Antibody Fv variants against a RidA family protein

The binder covered a mostly helical surface on its target, a RidA family protein from Bacteroidota. Acidic and basic side chains lay close together there, interspersed with nonpolar patches. The binder was an antibody Fv made of a heavy chain (HC) and a light chain (LC). All structures and effects reported here came from computational prediction, not from measurement.

Target sequence: METQKKDTQAHGMPWEAQYGYAQGLKQDGTVWLSGQLGHDEHGTVVGDMETQMRQTYANIRKLLVGFDMTMGDVVDEVVFVLDIDTAFTARQKLGREVYPDPMQVPSTMIGVAGLGLPDALVEIKVVAKKPNGASS

Starting design: VH: QVQLVQSGAEVKKPGASVKVSCKASGYISTKYPTNWMRQAPGQGLEWMGWINEFFETITYADKFQGRVTFTLDTSISTAYMELSRLRSDDTAVYYCARPSDDYDDAFEYWGQGTLVTVSS VL: DVVMTQSPLSLPVTLGQPASISCRSSQSLLTLDGKNFLHWYLQKPGQSPQLLIYLASNRASGVPDRFSGSGSGTDFTLKISRVEAEDVGVYYCMQSLFPPDTFGQGTKLEIK

Structure prediction before any mutation:
């Protein structure tokens, strides 16, 4: 009996297959993204909190495009950070740049002891969803 | 060398619209927004809002909400500001400006300005 | 909106003498990570504004070291240690922390 594959997306990074996970999954009009990091196209994380957070949101947008979604479809975000003071400042500035209306996005920021890559300062997990049955 | 080049001066009648262009020459990251300001004769600078190409987001200052529209033509690296229902007090020099990686959100690049004159 | 108040609005200065311009913000511009989102621009006669100082105290590239910025929170100062003829123009402070971005009224520096 063959299990039906889910609608998934990837960045194509080596660790995805090595660790074994999807970067994003869409089911029933809802998209869940794995926590995203601020890596460039080569898998390298560089820069300060704001630089990494901007790249993290860019990586989020890239996955959402693959699901025919936009940053405006984000309905929840969780921001995991090594340093809350720099992250709070960065998020305050970036929220209006990256979301059409940041007041439509629930946001949680949590300080953590570490993240999955040694130079990573921030990881952001989002859920995106389109209204059910809406047209135009 | 990066430059922002704006369209030429315009003279408009009250009630008309004006569309000012801002073209980037050289490489500028699309992740940073294009900002629009204006400066009435003999007066200070006033921020009108921004448009971010990469995230496709726009913010209008409340004063201009409903009269201003920002658009982009990414194929020619050009941002546009259109102001409708012009009044004589919209006479000003209009500027585009952009930050860069080097100076946080301070505006490193400024267009040369576009004089828009609204007269009956 | 955050109100930026500059003083003085007109600043006649003798060539070679120091000048000082004050900028006060109606809200603190100091963030939790210790940055002040306050920038200074100079608009020379007939030109676009140009960046002088970013984040309160850092000179932009190519800006002479006679220009310095200081202050934190709500009170900021731009100083010119020895005014030169090329320093004539209007100086603006700008805050970028709370949308909408807002400018001070401008300080017109002239050689007397």
């Amino acid at each position: 009996m063959e299990t039906q594959k889910k609608d998934t997306q990837a960045h194509g990074m080596p660790w995805e297959a090595q660790y074994g996970y999807a970067q994003g999954l869409k089911q029933d009009g809802t998209v869940w993204l794995s926590g995203q990091l601020g890596h460039d196209e080569h898998g390298t994380v560089v820069g300060d909190m704001e630089t990494q957070m901007r790249q993290t949101y860019a990586n989020i947008r890239k996955l959402l495009v693959g699901f025919d979604m936009t940053m405006g479809d984000v309905v929840d975000e969780v921001v995991f950070v090594l340093d809350i003071d720099t992250a709070f400042t960065a998020r305050q500035k970036l929220g209006r740049e990256v979301y059409p209306d940041p007041m439509q996005v629930p946001s949680t920021m949590i300080g953590v002891a570490g993240l999955g890559l040694p130079d990573a300062l921030v990881e952001i997990k989002v859920v995106a969803k389109k209204p059910n049955g809406a047209s135009s | 060398q990066v430059q922002l080049v704006q369209s030429g001066a315009e003279v408009k009648k009250p009630g008309a619209s004006v569309k000012v262009s801002c073209k980037a020459s050289g490489y500028i990251s699309t992740k940073y927004p294009t900002n629009w300001m204006r400066q009435a004769p003999g007066q200070g600078l006033e921020w009108m809002g921004w448009i971010n190409e990469f995230f496709e987001t726009i913010t209008y200052a409340d004063k201009f909400q409903g009269r201003v529209t920002f658009t982009l033509d990414t194929s020619i690296s050009t941002a546009y500001m259109e102001l409708s229902r012009l009044r004589s007090d919209d006479t000003a020099v209009y500027y585009c400006a952009r930050p860069s990686d080097d100076y946080d959100d301070a505006f490193e690049y400024w267009g040369q300005g576009t004089l828009v004159t609204v007269s009956s | 909106d955050v109100v930026m108040t500059q003083s003085p609005l007109s600043l006649p200065v003798t060539l070679g003498q120091p000048a000082s311009i004050s900028c006060r913000s109606s809200q603190s511009l100091l963030t939790l990570d210790g940055k002040n989102f306050l920038h200074w621009y100079l608009q020379k006669p007939g030109q676009s504004p140009q960046l002088l100082i970013y984040l309160a105290s850092n000179r932009a590239s190519g800006v002479p070291d006679r220009f310095s910025g200081s202050g934190s929170g709500t009170d900021f100062t731009l100083k010119i240690s020895r005014v030169e003829a090329e320093d004539v123009g209007v100086y603006y402070c700008m805050q970028s922390l709370f949308p909408p971005d807002t400018f001070g009224q401008g300080t017109k520096l002239e050689i007397k």

Residues were numbered sequentially along each chain rather than by an antibody scheme. At the start, the HC loops lay against target R54, A58, R61 and the stretch around E97, with CDR-H3 reaching target K93. The LC loops covered target D85 to R96. Each round applied substitutions to the incumbent, the best design up to that point.

Round 1. For HC K31S, predicted binding to the target was steady. In CDR-H1, the lysine had rested against target R54 and hydrogen bonded to target Q55. Serine gave up those contacts but kept the backbone hydrogen bond to R54. Elsewhere, HC D105 lost its salt bridge to target K93, while LC D101 formed one with target R96. The long lysine side chain appeared dispensable, but with no improvement the starting design remained the incumbent.

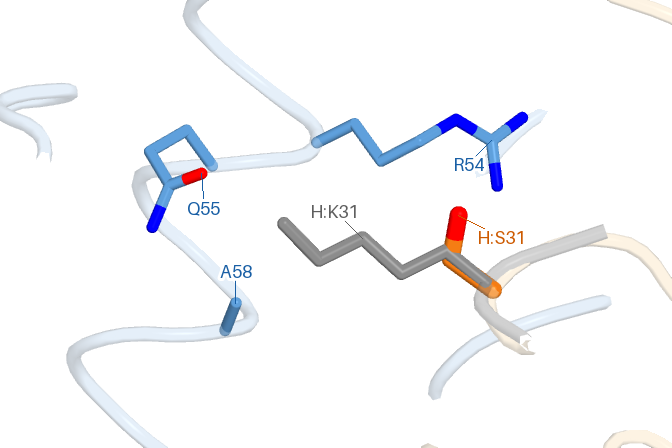
HC K31S is shown with the old side chain in gray, the new one in orange, and target R54, Q55 and A58 in blue. In every panel, a dashed line is a polar contact in that particular model; the text counts only contacts that most of the models share.

Round 2. It seemed that HC N52S and LC L32R, when placed in the incumbent, were favorable to predicted binding. In CDR-H2, the asparagine had only grazed target E97, whereas the smaller serine settled against it and formed a hydrogen bond. In CDR-L1, arginine kept the leucine's contacts with target D85 and F88 and added a salt bridge to D85. Each substitution plausibly gave a target carboxylate a more suitable polar neighbor, though their contributions could not be separated. Both were carried forward.

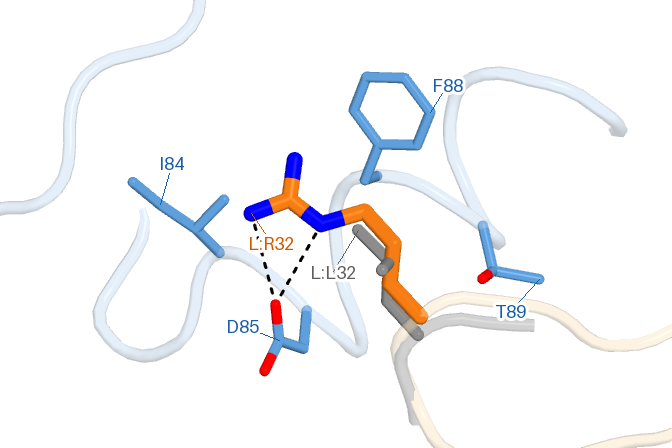
LC L32R is shown beside target I84, D85, F88 and T89.

Round 3. As I read the prediction, HC P33E with LC R32P was a loss for binding. The CDR-H1 proline had lain against target E97, and glutamate put a negative charge beside that acidic residue. The new LC proline still touched target D85 and F88 but made no salt bridge. HC K31 and Y32 also lost contacts with target R54. Charge repulsion was a plausible cause, as was a change in loop shape from removing or adding a proline. Neither substitution was kept.

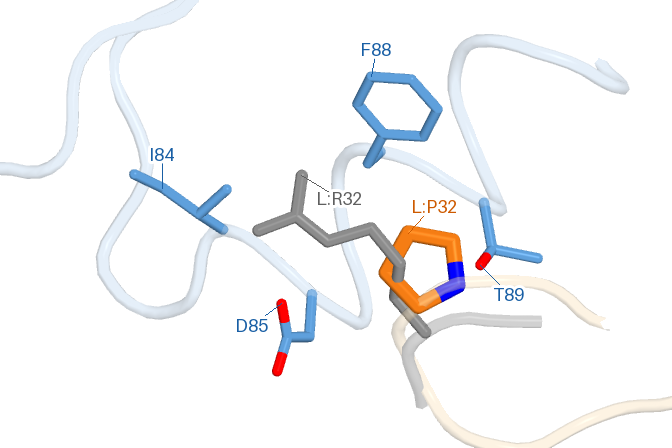
LC R32P is shown with target I84, D85, F88 and T89.

Round 4. With HC F54L, computed binding to the target was higher. Like the phenylalanine before it, this CDR-H2 leucine sat against target A58 and made a backbone hydrogen bond to target R61. The contacts therefore did not explain the gain, although a smaller, more flexible nonpolar side chain may have fitted the helix surface more easily. This variant became the incumbent.

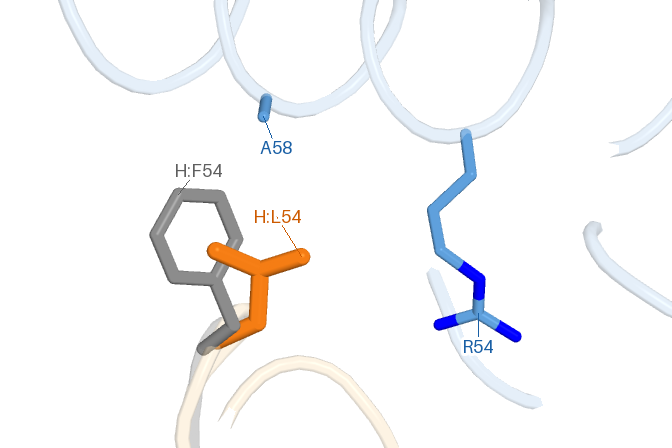
HC F54L is shown next to target R54 and A58.

Round 5. HC L54F and LC R32I, placed together in the incumbent, appeared strongly unfavorable to modelled binding. The restored phenylalanine touched target R54 and A58 but lacked the backbone hydrogen bond to target R61. Isoleucine stayed against target D85 and F88, offering the carboxylate a nonpolar surface in place of a salt bridge. Undoing the previous round's gain probably accounted for part of the drop, and the loss of polarity at LC 32 may have added to it. The incumbent was retained.

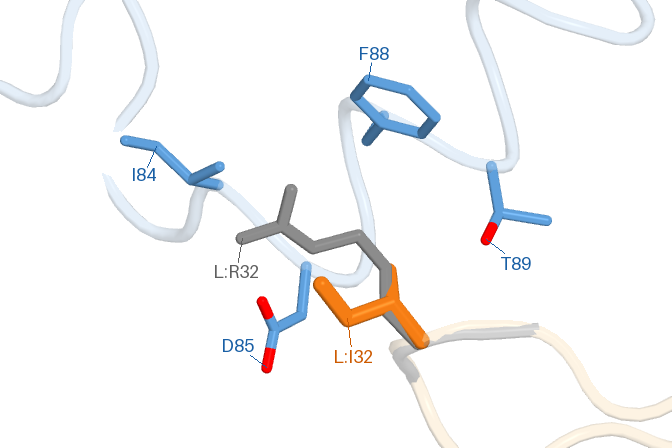
LC R32I is shown among target I84, D85, F88 and T89.

Round 6. The way I saw it, HC T57F was a large loss for predicted binding. The CDR-H2 threonine had hydrogen bonded to the backbone of target E97 and nestled against E97 and P100, where the target helix gave way to a loop. With phenylalanine, the binder could not be placed reliably, so no new contacts could be read. I inferred that this corner suited a small hydroxyl-bearing side chain and could not easily take a ring. The threonine stayed.

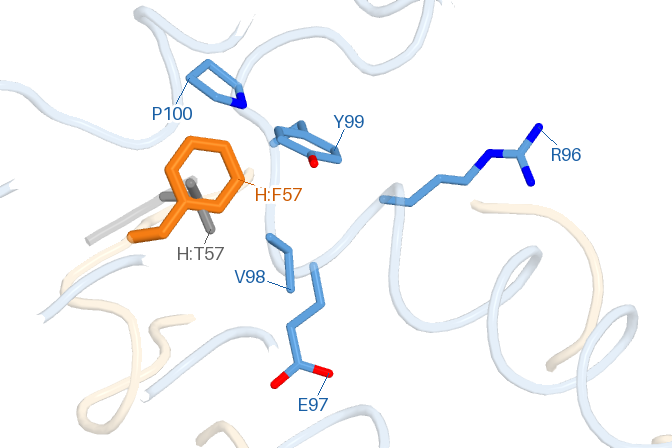
HC T57F is shown with target R96, E97, V98, Y99 and P100.

Round 7. For HC W50E with HC T59V, expected binding was lower. In CDR-H2, the tryptophan had spread across target R96 and E97, while the glutamate made only glancing contact with E97. HC 59 hardly reached target R96 as either threonine or valine. Exchanging a broad aromatic surface for an acid near E97 looked the likelier cause, but neither substitution was tested alone. Both were dropped.

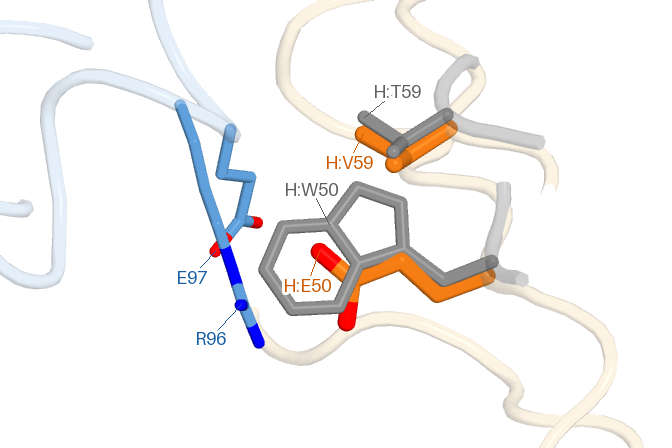
HC W50E and HC T59V are shown with target R96 and E97.

Round 8. It seemed that LC D33F and LC S96R were highly unfavorable to computed binding. The CDR-L1 aspartate had touched target D85 and T86 and hydrogen bonded to target T89. The CDR-L3 serine had made backbone hydrogen bonds to target K93 and R96. The variant's complex was too uncertain for its contacts to be described. Phenylalanine could not supply the aspartate's hydrogen bond, and arginine would bring bulk and positive charge to a basic patch, so either might have been responsible. The incumbent stood.

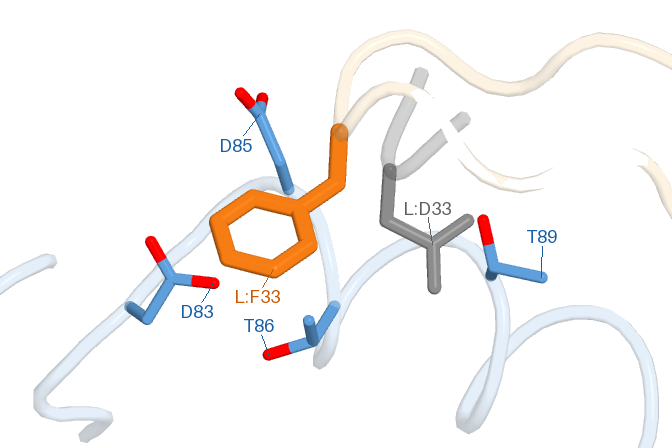
LC D33F is shown near target D83, D85, T86 and T89.

Round 9. In my reading, HC D105T with LC L97Y was a loss for modelled binding. In CDR-H3, threonine stayed against target K93 but lacked the aspartate's salt bridge. HC D104 paired with that lysine instead, and LC S96 lost its backbone hydrogen bond to it. In CDR-L3, tyrosine leaned on target Q92 and hydrogen bonded to it, where leucine had only brushed the surface. The disturbance around K93 may have outweighed this new contact, though a cost from the tyrosine could not be excluded. The pair was set aside.

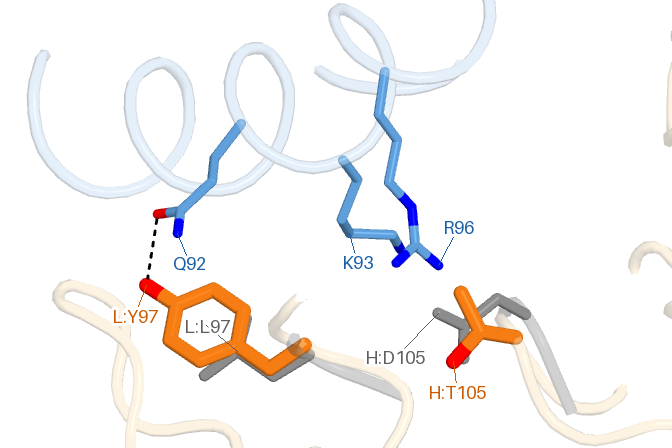
LC L97Y and HC D105T are shown with target Q92, K93 and R96.

Round 10. For HC F107L, predicted binding was essentially unchanged. Neither side chain at this CDR-H3 position made lasting contact with the target, which probably explained why a swap between nonpolar residues mattered little. The incumbent kept its phenylalanine.

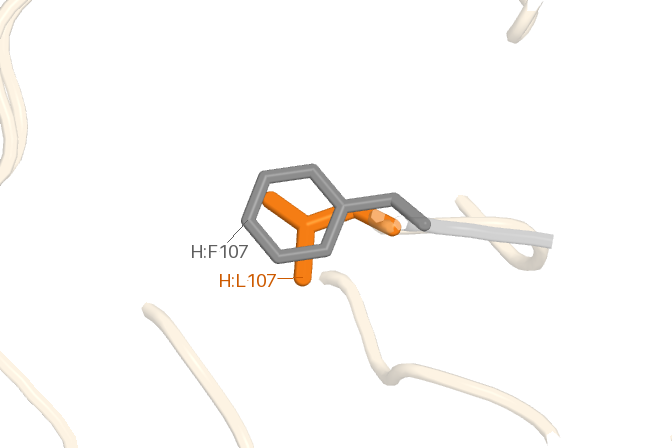
HC F107L is shown with no target residue near enough to be drawn.

Round 11. HC E56D and LC S96D, once in the incumbent, appeared favorable to computed binding. Shortening the CDR-H2 acid removed its salt bridge to target R61 and left it scarcely in contact. The LC aspartate kept the backbone hydrogen bond to target K93, lost the one to target R96, and gained a salt bridge to K93. HC D105 also came close to the like charge of target E50. Stronger charge pairing at K93 was the most plausible source of the gain, although the substitutions were not separated. Both were carried forward.

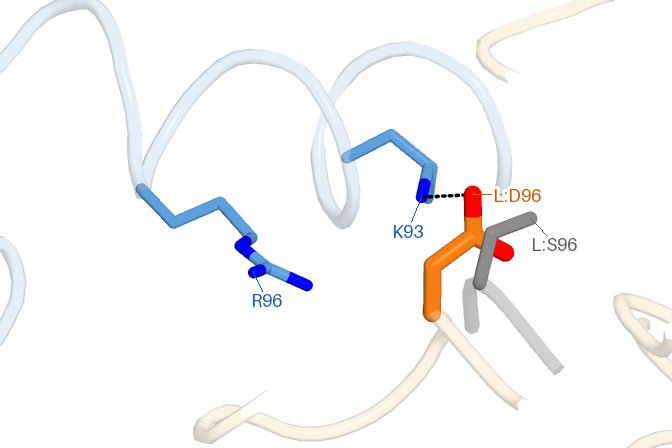
LC S96D is shown beside target K93 and R96.

Round 12. As I saw it, LC R32N was a non-event for predicted binding. Asparagine preserved the packing against target D85 and F88 without the salt bridge, so that bridge appeared unnecessary in this background. Taken with the leucine, proline and isoleucine variants, this suggested that polarity at LC 32 might matter more than charge, though those comparisons all involved a second substitution. Arginine remained in the incumbent.

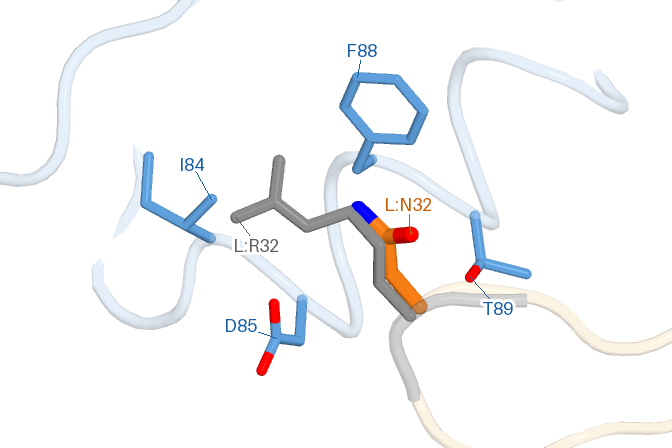
LC R32N is shown alongside target I84, D85, F88 and T89.

Round 13. For LC F37Y with LC D101S, modelled binding held steady. The CDR-L1 tyrosine lay against target T89 and K93 just as phenylalanine had, and LC 101 in CDR-L3 had no persistent target contact before or after. Elsewhere, HC D104 gained a salt bridge to target K93, while LC D33 lost its contacts with target D85 and T89. These shifts may have offset each other. Neither substitution was adopted.

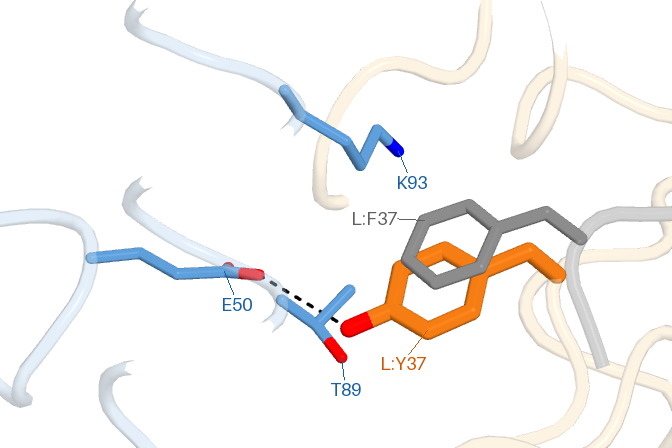
LC F37Y is shown with target E50, T89 and K93.

Round 14. It seemed that LC F37Y, placed alone in the incumbent, was inconsequential for expected binding. The ring again covered target T89 and K93. LC L97 gained a backbone hydrogen bond to target Q92, while HC L54 and LC D33 lost some packing. The shared aromatic ring apparently supplied the contact, and the added hydroxyl brought no net benefit. The incumbent was unchanged.

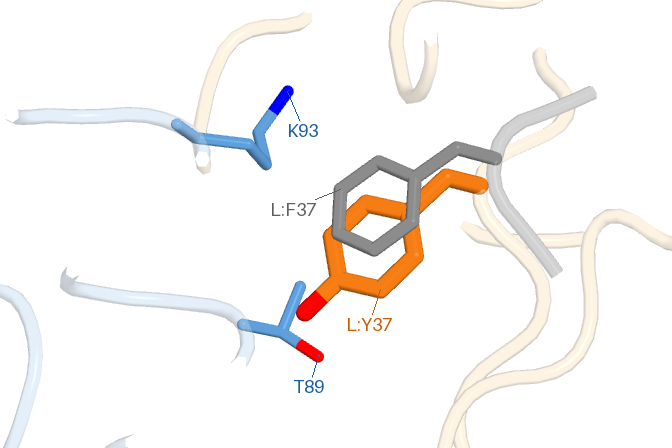
LC F37Y is shown against target T89 and K93.

Round 15. To my eye, LC F98N made no real difference to computed binding. Both phenylalanine and asparagine at this CDR-L3 position only skimmed target Q92 and R96. Tolerance of such different side chains suggested a peripheral role. The substitution was not carried forward.

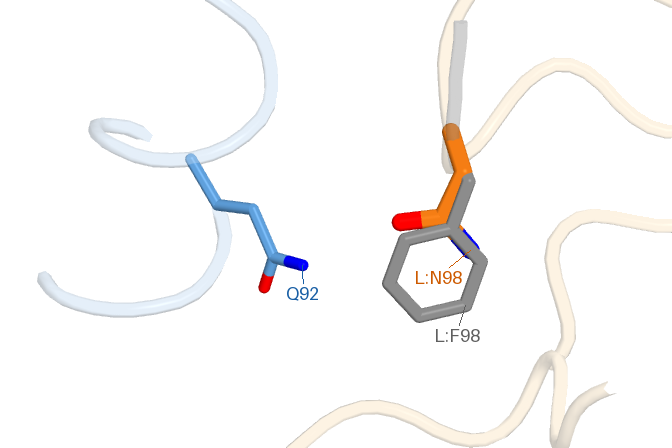
LC F98N is shown near target Q92.

Round 16. For LC D33Q, predicted binding to the target was lower. The aspartate had fitted against target D85, T86 and T89 and hydrogen bonded to T89, but glutamine retained only the contact with T86. A short carboxylate was probably better placed to accept the threonine's hydrogen bond than a longer, neutral amide. The aspartate was kept.

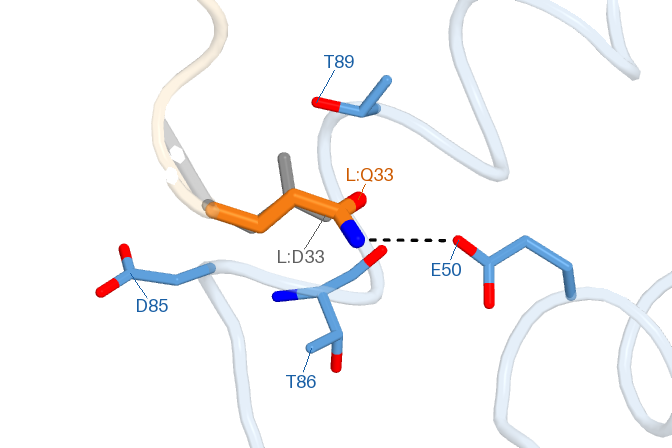
LC D33Q is shown with target E50, D85, T86 and T89.

The best design overall was the incumbent from round 11, which carried HC N52S, F54L and E56D together with LC L32R and S96D. Its predicted binding was far better than that of the start, and its interface was modelled with confidence.

Final design: VH: QVQLVQSGAEVKKPGASVKVSCKASGYISTKYPTNWMRQAPGQGLEWMGWISELFDTITYADKFQGRVTFTLDTSISTAYMELSRLRSDDTAVYYCARPSDDYDDAFEYWGQGTLVTVSS VL: DVVMTQSPLSLPVTLGQPASISCRSSQSLLTRDGKNFLHWYLQKPGQSPQLLIYLASNRASGVPDRFSGSGSGTDFTLKISRVEAEDVGVYYCMQDLFPPDTFGQGTKLEIK

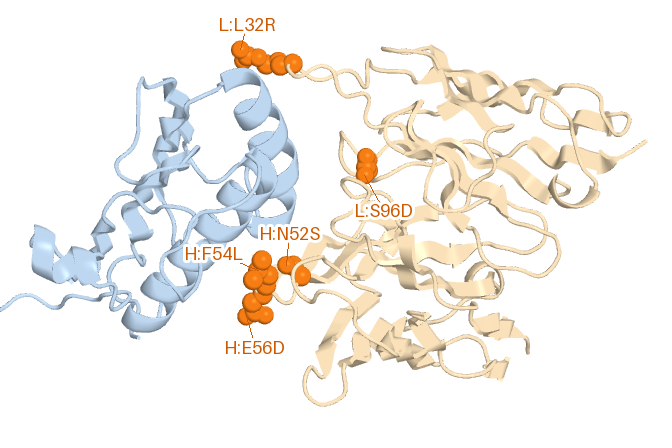
The whole final complex is shown with the target in pale blue, the binder in pale orange, and the side chains that differ from the start as orange spheres.

On this target, the predictions favored a close fit around target E97, with small hydroxyl-bearing residues at HC 52 and 57 for hydrogen bonds and HC P33 and W50 for packing. Beside target A58 they preferred leucine to phenylalanine at HC 54, next to HC F55, which was never varied. At target K93 they favored designs with aspartate at both HC 105 and LC 96, and accepted either phenylalanine or tyrosine at LC 37. Along target D85 to T89 they favored aspartate at LC 33 and a polar residue, arginine or asparagine, at LC 32. HC 31, HC 107, LC 98 and LC 101 tolerated the substitutions tried.

The clearest things to avoid, each predicted from a single substitution, were a bulky ring at HC 57 and a longer, neutral side chain at LC 33. Paired substitutions argued less directly against acids at HC 33 or 50 facing target E97, loss of the acid at HC 105, arginine at LC 96 facing target K93 and R96, and nonpolar residues at LC 32 or 33.